Mutating a minibinder against a BAG domain-containing protein

The target was a BAG domain-containing protein from Pentapetalae.

Target sequence: MQAFAKRFGAVQNDRGKRKDFSPQDAALLIQINFRAYLIRRSKALRVLRELAVAKSKLKEIRAQFNNFSYQPHVARDAEERQRFSEKIIVLLLTVDAIEVR

Starting binder sequence: IEEIYKEILKEFLELVKSPLKEWKKNPNNGGDDKEIIELFKKMERRLKIMLKEYDDDDDDDDDEEDEEEIIVEISREEAKRRLIKLYKRYKKNR

Predicted complex (target, then binder):
Amino acid sequence: MQAFAKRFGAVQNDRGKRKDFSPQDAALLIQINFRAYLIRRSKALRVLRELAVAKSKLKEIRAQFNNFSYQPHVARDAEERQRFSEKIIVLLLTVDAIEVR
Amino acid sequence: IEEIYKEILKEFLELVKSPLKEWKKNPNNGGDDKEIIELFKKMERRLKIMLKEYDDDDDDDDDEEDEEEIIVEISREEAKRRLIKLYKRYKKNR
């Protein structure tokens, strides 16, 4: 049974020199592309989780502000207004830090 | 993913706009109303910039010159620094 032995040093090329495309070169390209895919997939899942957390927090703050008795309270109480604005600032900085691209 | 992010930014922009409308109606709500209104205005501008990076077919009737100064060629990091600086100023003025 022919195993794909991981060749060493035999695949080295100078980038500017064209060589025959060997089976080891094809395997390396597949490995490189698969690893790149796994990295992209892992990043996408992390970003989606971060977006889900941000959306949940946004809904929470929106529900708090839309509470009928909370709006007058925030308008009159400077400490509560500061707390409310800090939640929004923190969330904005969090959303801004998410690497979507 | 980008579509989800844009939707979150749009909802966030509305969340910031809502307090601005309410608090502008009552400008004599204590001593720091000017500063918190300015803070929310800056957050609104930041959100618009973030949205613009993801969608260039936004309508062009936003022609306020102040926002044009902010929007022009600021990197994401520079905009974050300015927002943090503004927040620190707001805390100092309390």

All structures and outcomes described here were computed, and remain unverified predictions.

1. The first step mutated the binder from F to Y at position 12 and N to Y at position 29. Predicted binding trailed that of the parent, the best design so far. Y12 kept the packing of F12 against target L58, I88, L91, L92 and V95, adding hydrogen bonds to the backbone of I88 and L92. Position 29, in a loop, went from marginal contact to nothing steady. Burying a hydroxyl in so hydrophobic a patch may have been costly, though neither mutation was tested alone.

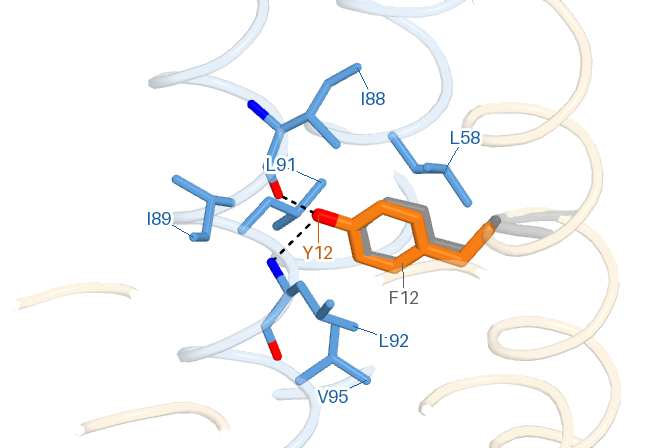
F to Y at position 12, with the old side chain gray, the new one orange, and target L58, I88, I89, L91, L92 and V95 blue. The close-ups each come from a single predicted structure, whose polar contacts are dashed; the text follows the consensus of the predictions, so the two can differ.

2. With M to I at position 43, the binder's modelled hold on the target loosened greatly. From the second helix, M43 had packed against target I88, I89 and L92, whereas the variant could not be placed on the target with confidence. Isoleucine is also hydrophobic, but it branches near the backbone and probably lacked the reach and flexibility of methionine.

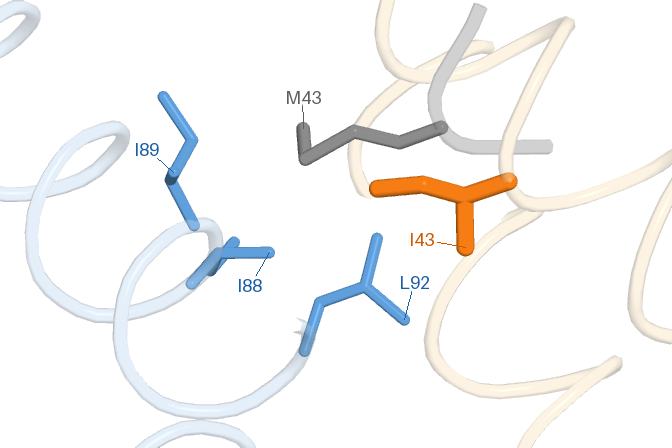
M to I at position 43, laid onto the parent's pose beside target I88, I89 and L92.

3. When the binder took on I to A at position 8, its predicted engagement was severely impaired. I8, in the first helix, had rested against target L51 and K55. No reliable arrangement emerged for the variant, which suggested that a methyl group left too much of this space empty.

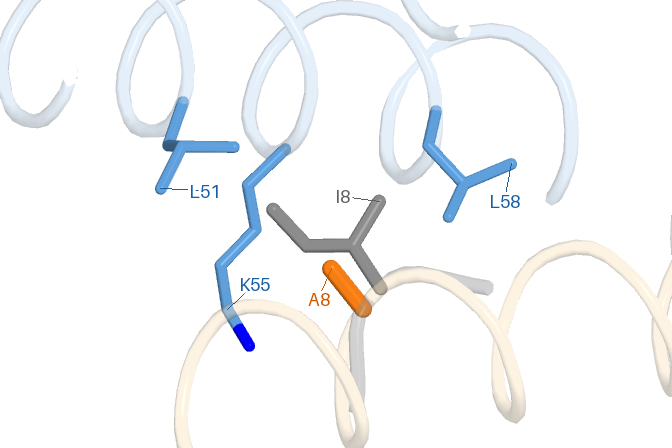
I to A at position 8, superimposed on the parent's pose with target L51, K55 and L58.

4. Benchmarked against the parent, a variant with P to V at position 19 and Y to W at position 87 ranked higher for predicted binding. P19 had touched only target F65, while V19 also reached F84 and I88. In the third helix, W87 kept the tyrosine's contacts with target E86 and I89 and added Q82 and S85. Broader packing at either site, or removing a proline from the first helix, could have helped. Both mutations were carried forward.

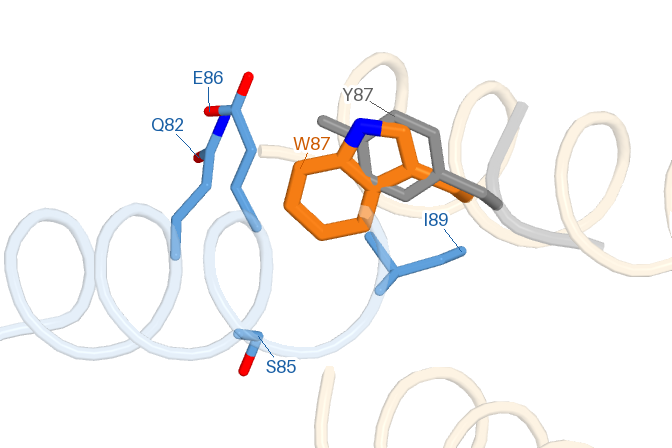
Y to W at position 87, with target Q82, S85, E86 and I89.

5. The mutation Y to E at position 90 compromised predicted affinity. Y90 had lain against target Q82, but the glutamate found no lasting partner, and nearby binder W87 lost its contact with S85. The aromatic ring probably offered a packing surface that a smaller, charged side chain could not replace.

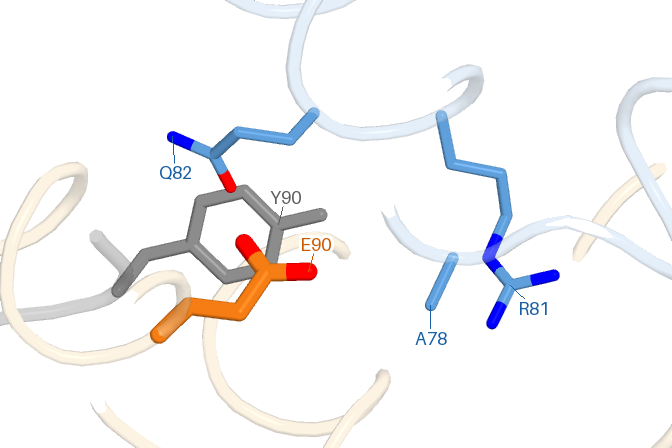
Y to E at position 90, near target A78, R81 and Q82.

6. Computed binding by the variant with V to M at position 16 and E to Q at position 22 fell short of the parent's. M16 packed on target I88, which V16 had only grazed, while binder V19 lost that contact. Q22 lay against target F65 just as E22 had. These contacts did not explain the decline.

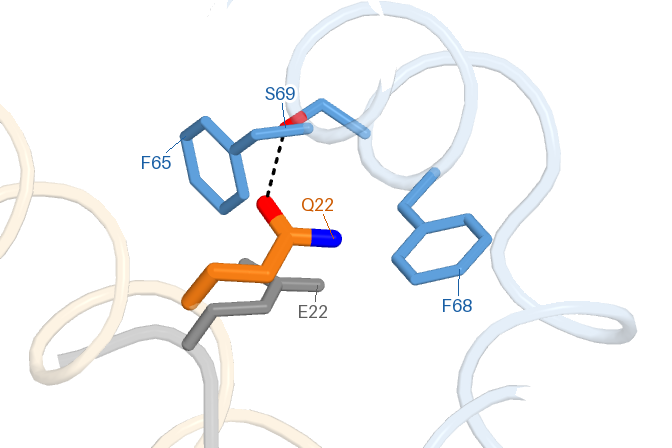
E to Q at position 22, with target F65, F68 and S69.

7. With L to Y at position 15, the predicted hold weakened. Y15 retained the leucine's contacts with target L58, I61, R62 and F65, reached F84 and I88, and hydrogen-bonded to the backbone of I61. However, binder S18 and V19 lost contacts. The larger ring may have crowded its neighbors or buried its hydroxyl unfavorably, offsetting the extra packing.

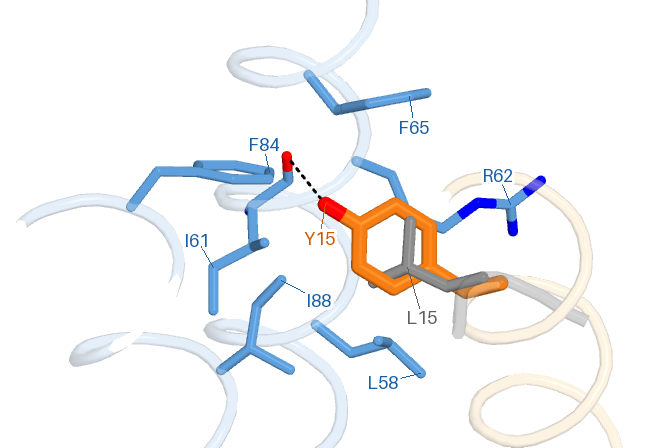
L to Y at position 15, among target L58, I61, R62, F65, F84 and I88.

8. When the binder received E to D at position 7 and Y to N at position 54, its modelled engagement was essentially preserved. E7 had formed a salt bridge with target K55, and Y54 had packed on V100 and R101. Neither shorter replacement kept a steady contact, so those interactions seemed dispensable. The parent was retained.

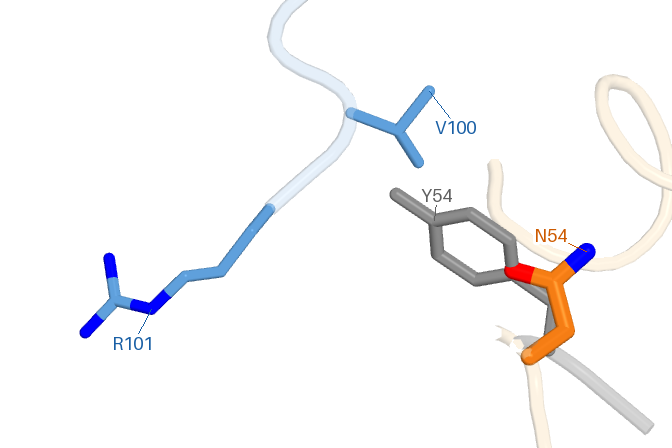
Y to N at position 54, beside target V100 and R101.

9. Compared with the parent, the variant with R to L at position 76 and R to Q at position 94 ranked lower for predicted binding. R76, in the third helix, had formed a salt bridge with target D96, which leucine only brushed. At the binder's tail, Q94 gave up the arginine's packing on target A78 and Q82. Either loss could have been responsible.

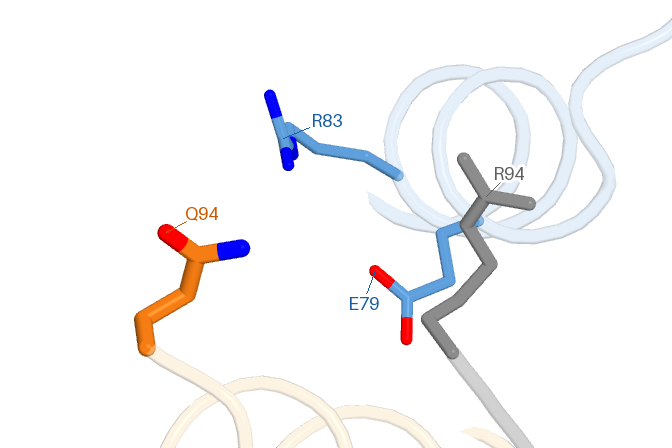
R to Q at position 94, with the parent laid onto the variant's pose near target E79 and R83.

10. The mutations F to Y at position 40 and R to Q at position 46, both in the second helix, boosted predicted affinity. Y40 still packed on target S85 and I88, and its hydroxyl found a plausible polar partner in S85, forming a hydrogen bond. Q46 exchanged the arginine's salt bridge with target D96 for packing on L92, while binder K80 gained a bridge to D96. The credit could not be divided, and both mutations entered the new parent.

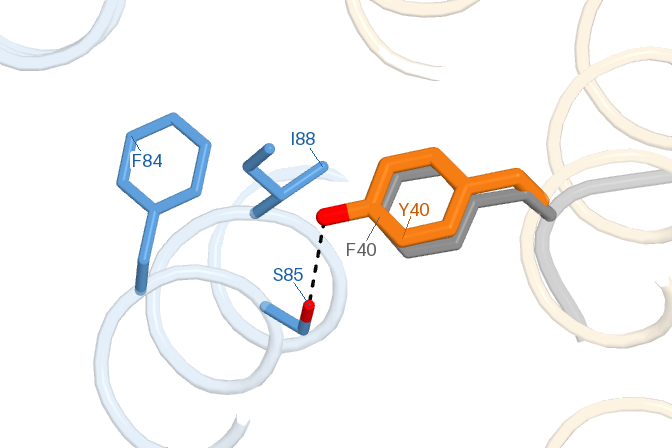
F to Y at position 40, with target F84, S85 and I88.

11. Predicted binding by the variant with K to R at position 80 resembled that of the parent. R80 still packed on target L93 but lost the lysine's packing and salt bridge with D96. That bridge appeared unnecessary, perhaps because binder R76 also paired with D96. The parent kept its lysine.

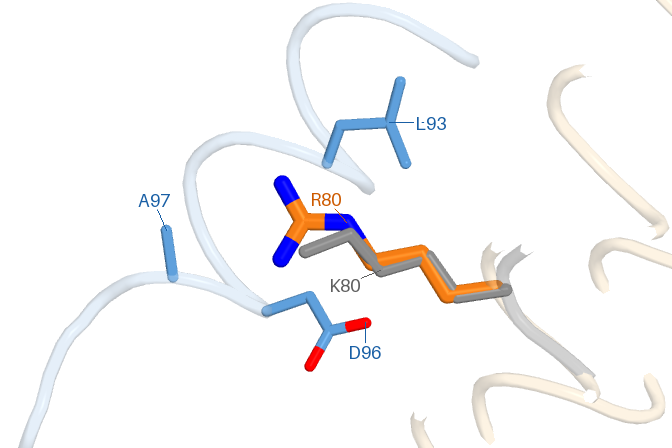
K to R at position 80, near target L93, D96 and A97.

12. With E to Y at position 11 and K to M at position 80, the computed hold loosened sharply, and the binder sat differently on the target. E11 had formed salt bridges with target K55 and R62, whereas Y11 lay against L92 and V95 and hydrogen-bonded to D96. M80 packed on L92, L93 and D96 without a salt bridge. Removing charge pairs on both flanks may have let the binder shift.

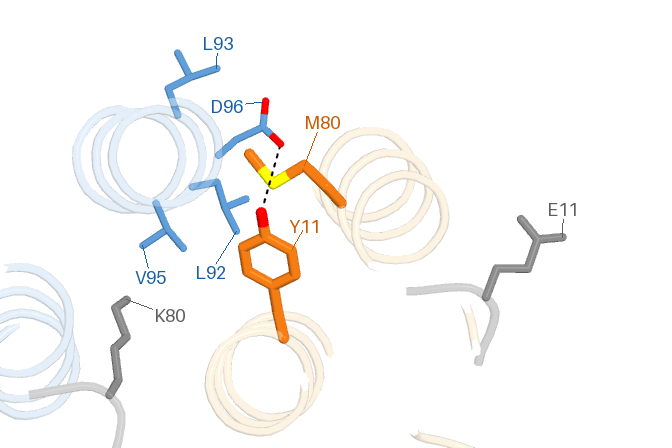
E to Y at position 11 and K to M at position 80, with the parent laid onto the variant's pose near target L92, L93, V95 and D96.

13. On taking I to W at position 36 and W to N at position 87, the binder was expected to engage far more weakly. Position 36, in the second helix, traded target R81 for Q82 and S85. N87 kept none of the tryptophan's packing on Q82, S85, E86 and I89, and binder R76 lost its bonds to D96. Losing the large ring was a plausible cause, but the added bulk at position 36 could also have interfered.

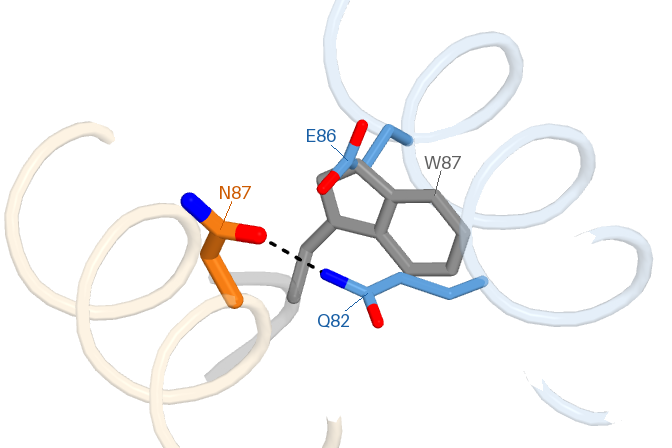
W to N at position 87, with the parent laid onto the variant's pose beside target Q82 and E86.

14. Set against the parent, the variant with F to L at position 12 and W to F at position 23 ranked about equally for predicted binding. L12 kept target L58, L91 and L92 but gave up I88, which binder L15 picked up. Position 23 kept target R81 and exchanged F84 for V74. Somewhat smaller hydrophobic residues thus seemed adequate, though neither was adopted.

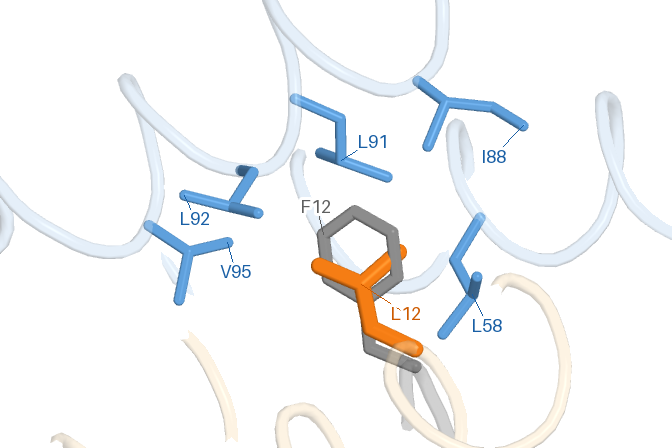
F to L at position 12, among target L58, I88, L91, L92 and V95.

15. The mutation E to F at position 22 raised predicted affinity. The glutamate had touched only target F65, whereas F22 packed on F65, Q71, V74 and A75. The ring probably covered this largely nonpolar patch in a way that neither glutamate nor the glutamine of step 6 could. Although binder L15 and S18 lost contact with F65, the variant became the parent.

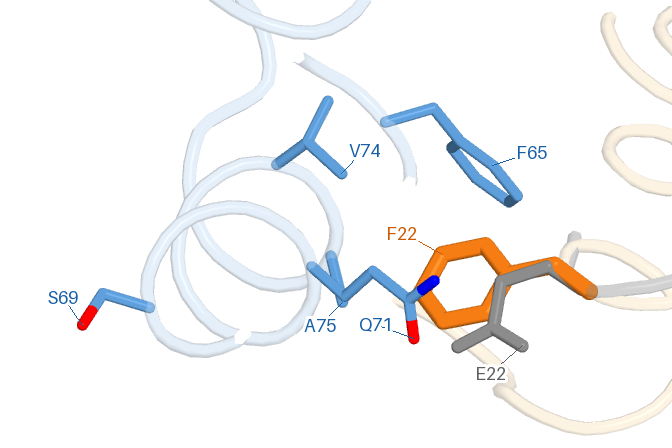
E to F at position 22, with target F65, S69, Q71, V74 and A75.

16. Modelled binding by the variant with N to F at position 28 was much like the parent's. N28, in a loop, had packed against and hydrogen-bonded to target R81, while F28 made no persistent contact. The loop interaction apparently contributed little, and the mutation was not kept.

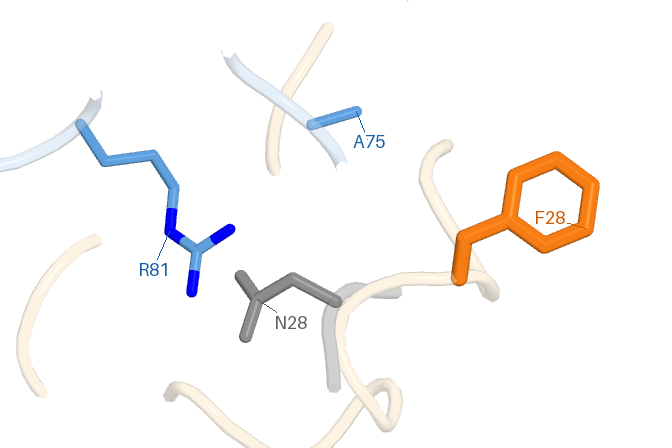
N to F at position 28, near target A75 and R81.

17. With E to G at position 7 and E to Y at position 11, the predicted hold was about unchanged, and the parent stood. Both salt bridges to target K55 vanished, as did the one to R62, but Y11 packed on L58, K59 and R62 and hydrogen-bonded to R62. Since tyrosine was tolerated here, the decline in step 12 more likely involved M80 or the combination, although the parents differed at position 22.

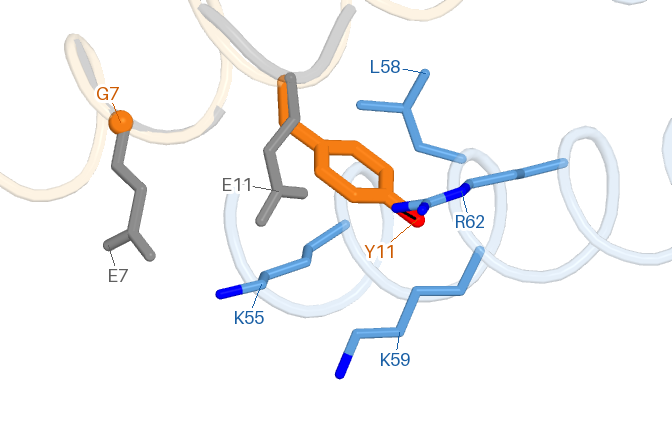
E to Y at position 11 and E to G at position 7, with target K55, L58, K59 and R62.

The best design was therefore that of step 15, which carried V19, F22, Y40, Q46 and W87 and was predicted to bind far better than the starting binder.

Final binder sequence: IEEIYKEILKEFLELVKSVLKFWKKNPNNGGDDKEIIELYKKMERQLKIMLKEYDDDDDDDDDEEDEEEIIVEISREEAKRRLIKLWKRYKKNR

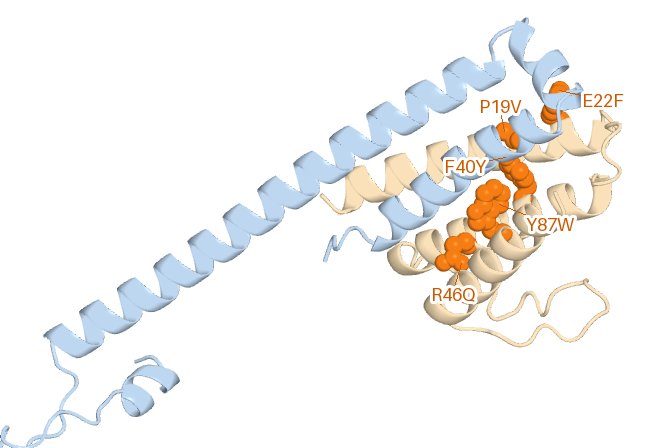
The final complex, with the target pale blue, the binder pale orange and the mutated side chains as orange spheres.

The predictions favored close hydrophobic packing along the target's helices. Binder position 8 needed a substantial side chain such as isoleucine against target L51 and K55, and position 43 a flexible methionine against I88, I89 and L92. Position 12 accepted phenylalanine or leucine, and position 15 preferred leucine to tyrosine. Aromatic rings were favored at position 22, over target F65 and V74, and at position 90, against Q82. V19 with W87, and Y40 with Q46, were favored as pairs, with Y40 placing its hydroxyl beside target S85.

Charge pairs at binder positions 7 and 11 appeared replaceable, whereas keeping positive residues at 76 and 80, near target D96, looked prudent. The predictions argued against shrinking position 8 or branching position 43 and, less certainly, against a small polar residue at 87 or a hydroxyl in the hydrophobic center, even where it formed a hydrogen bond.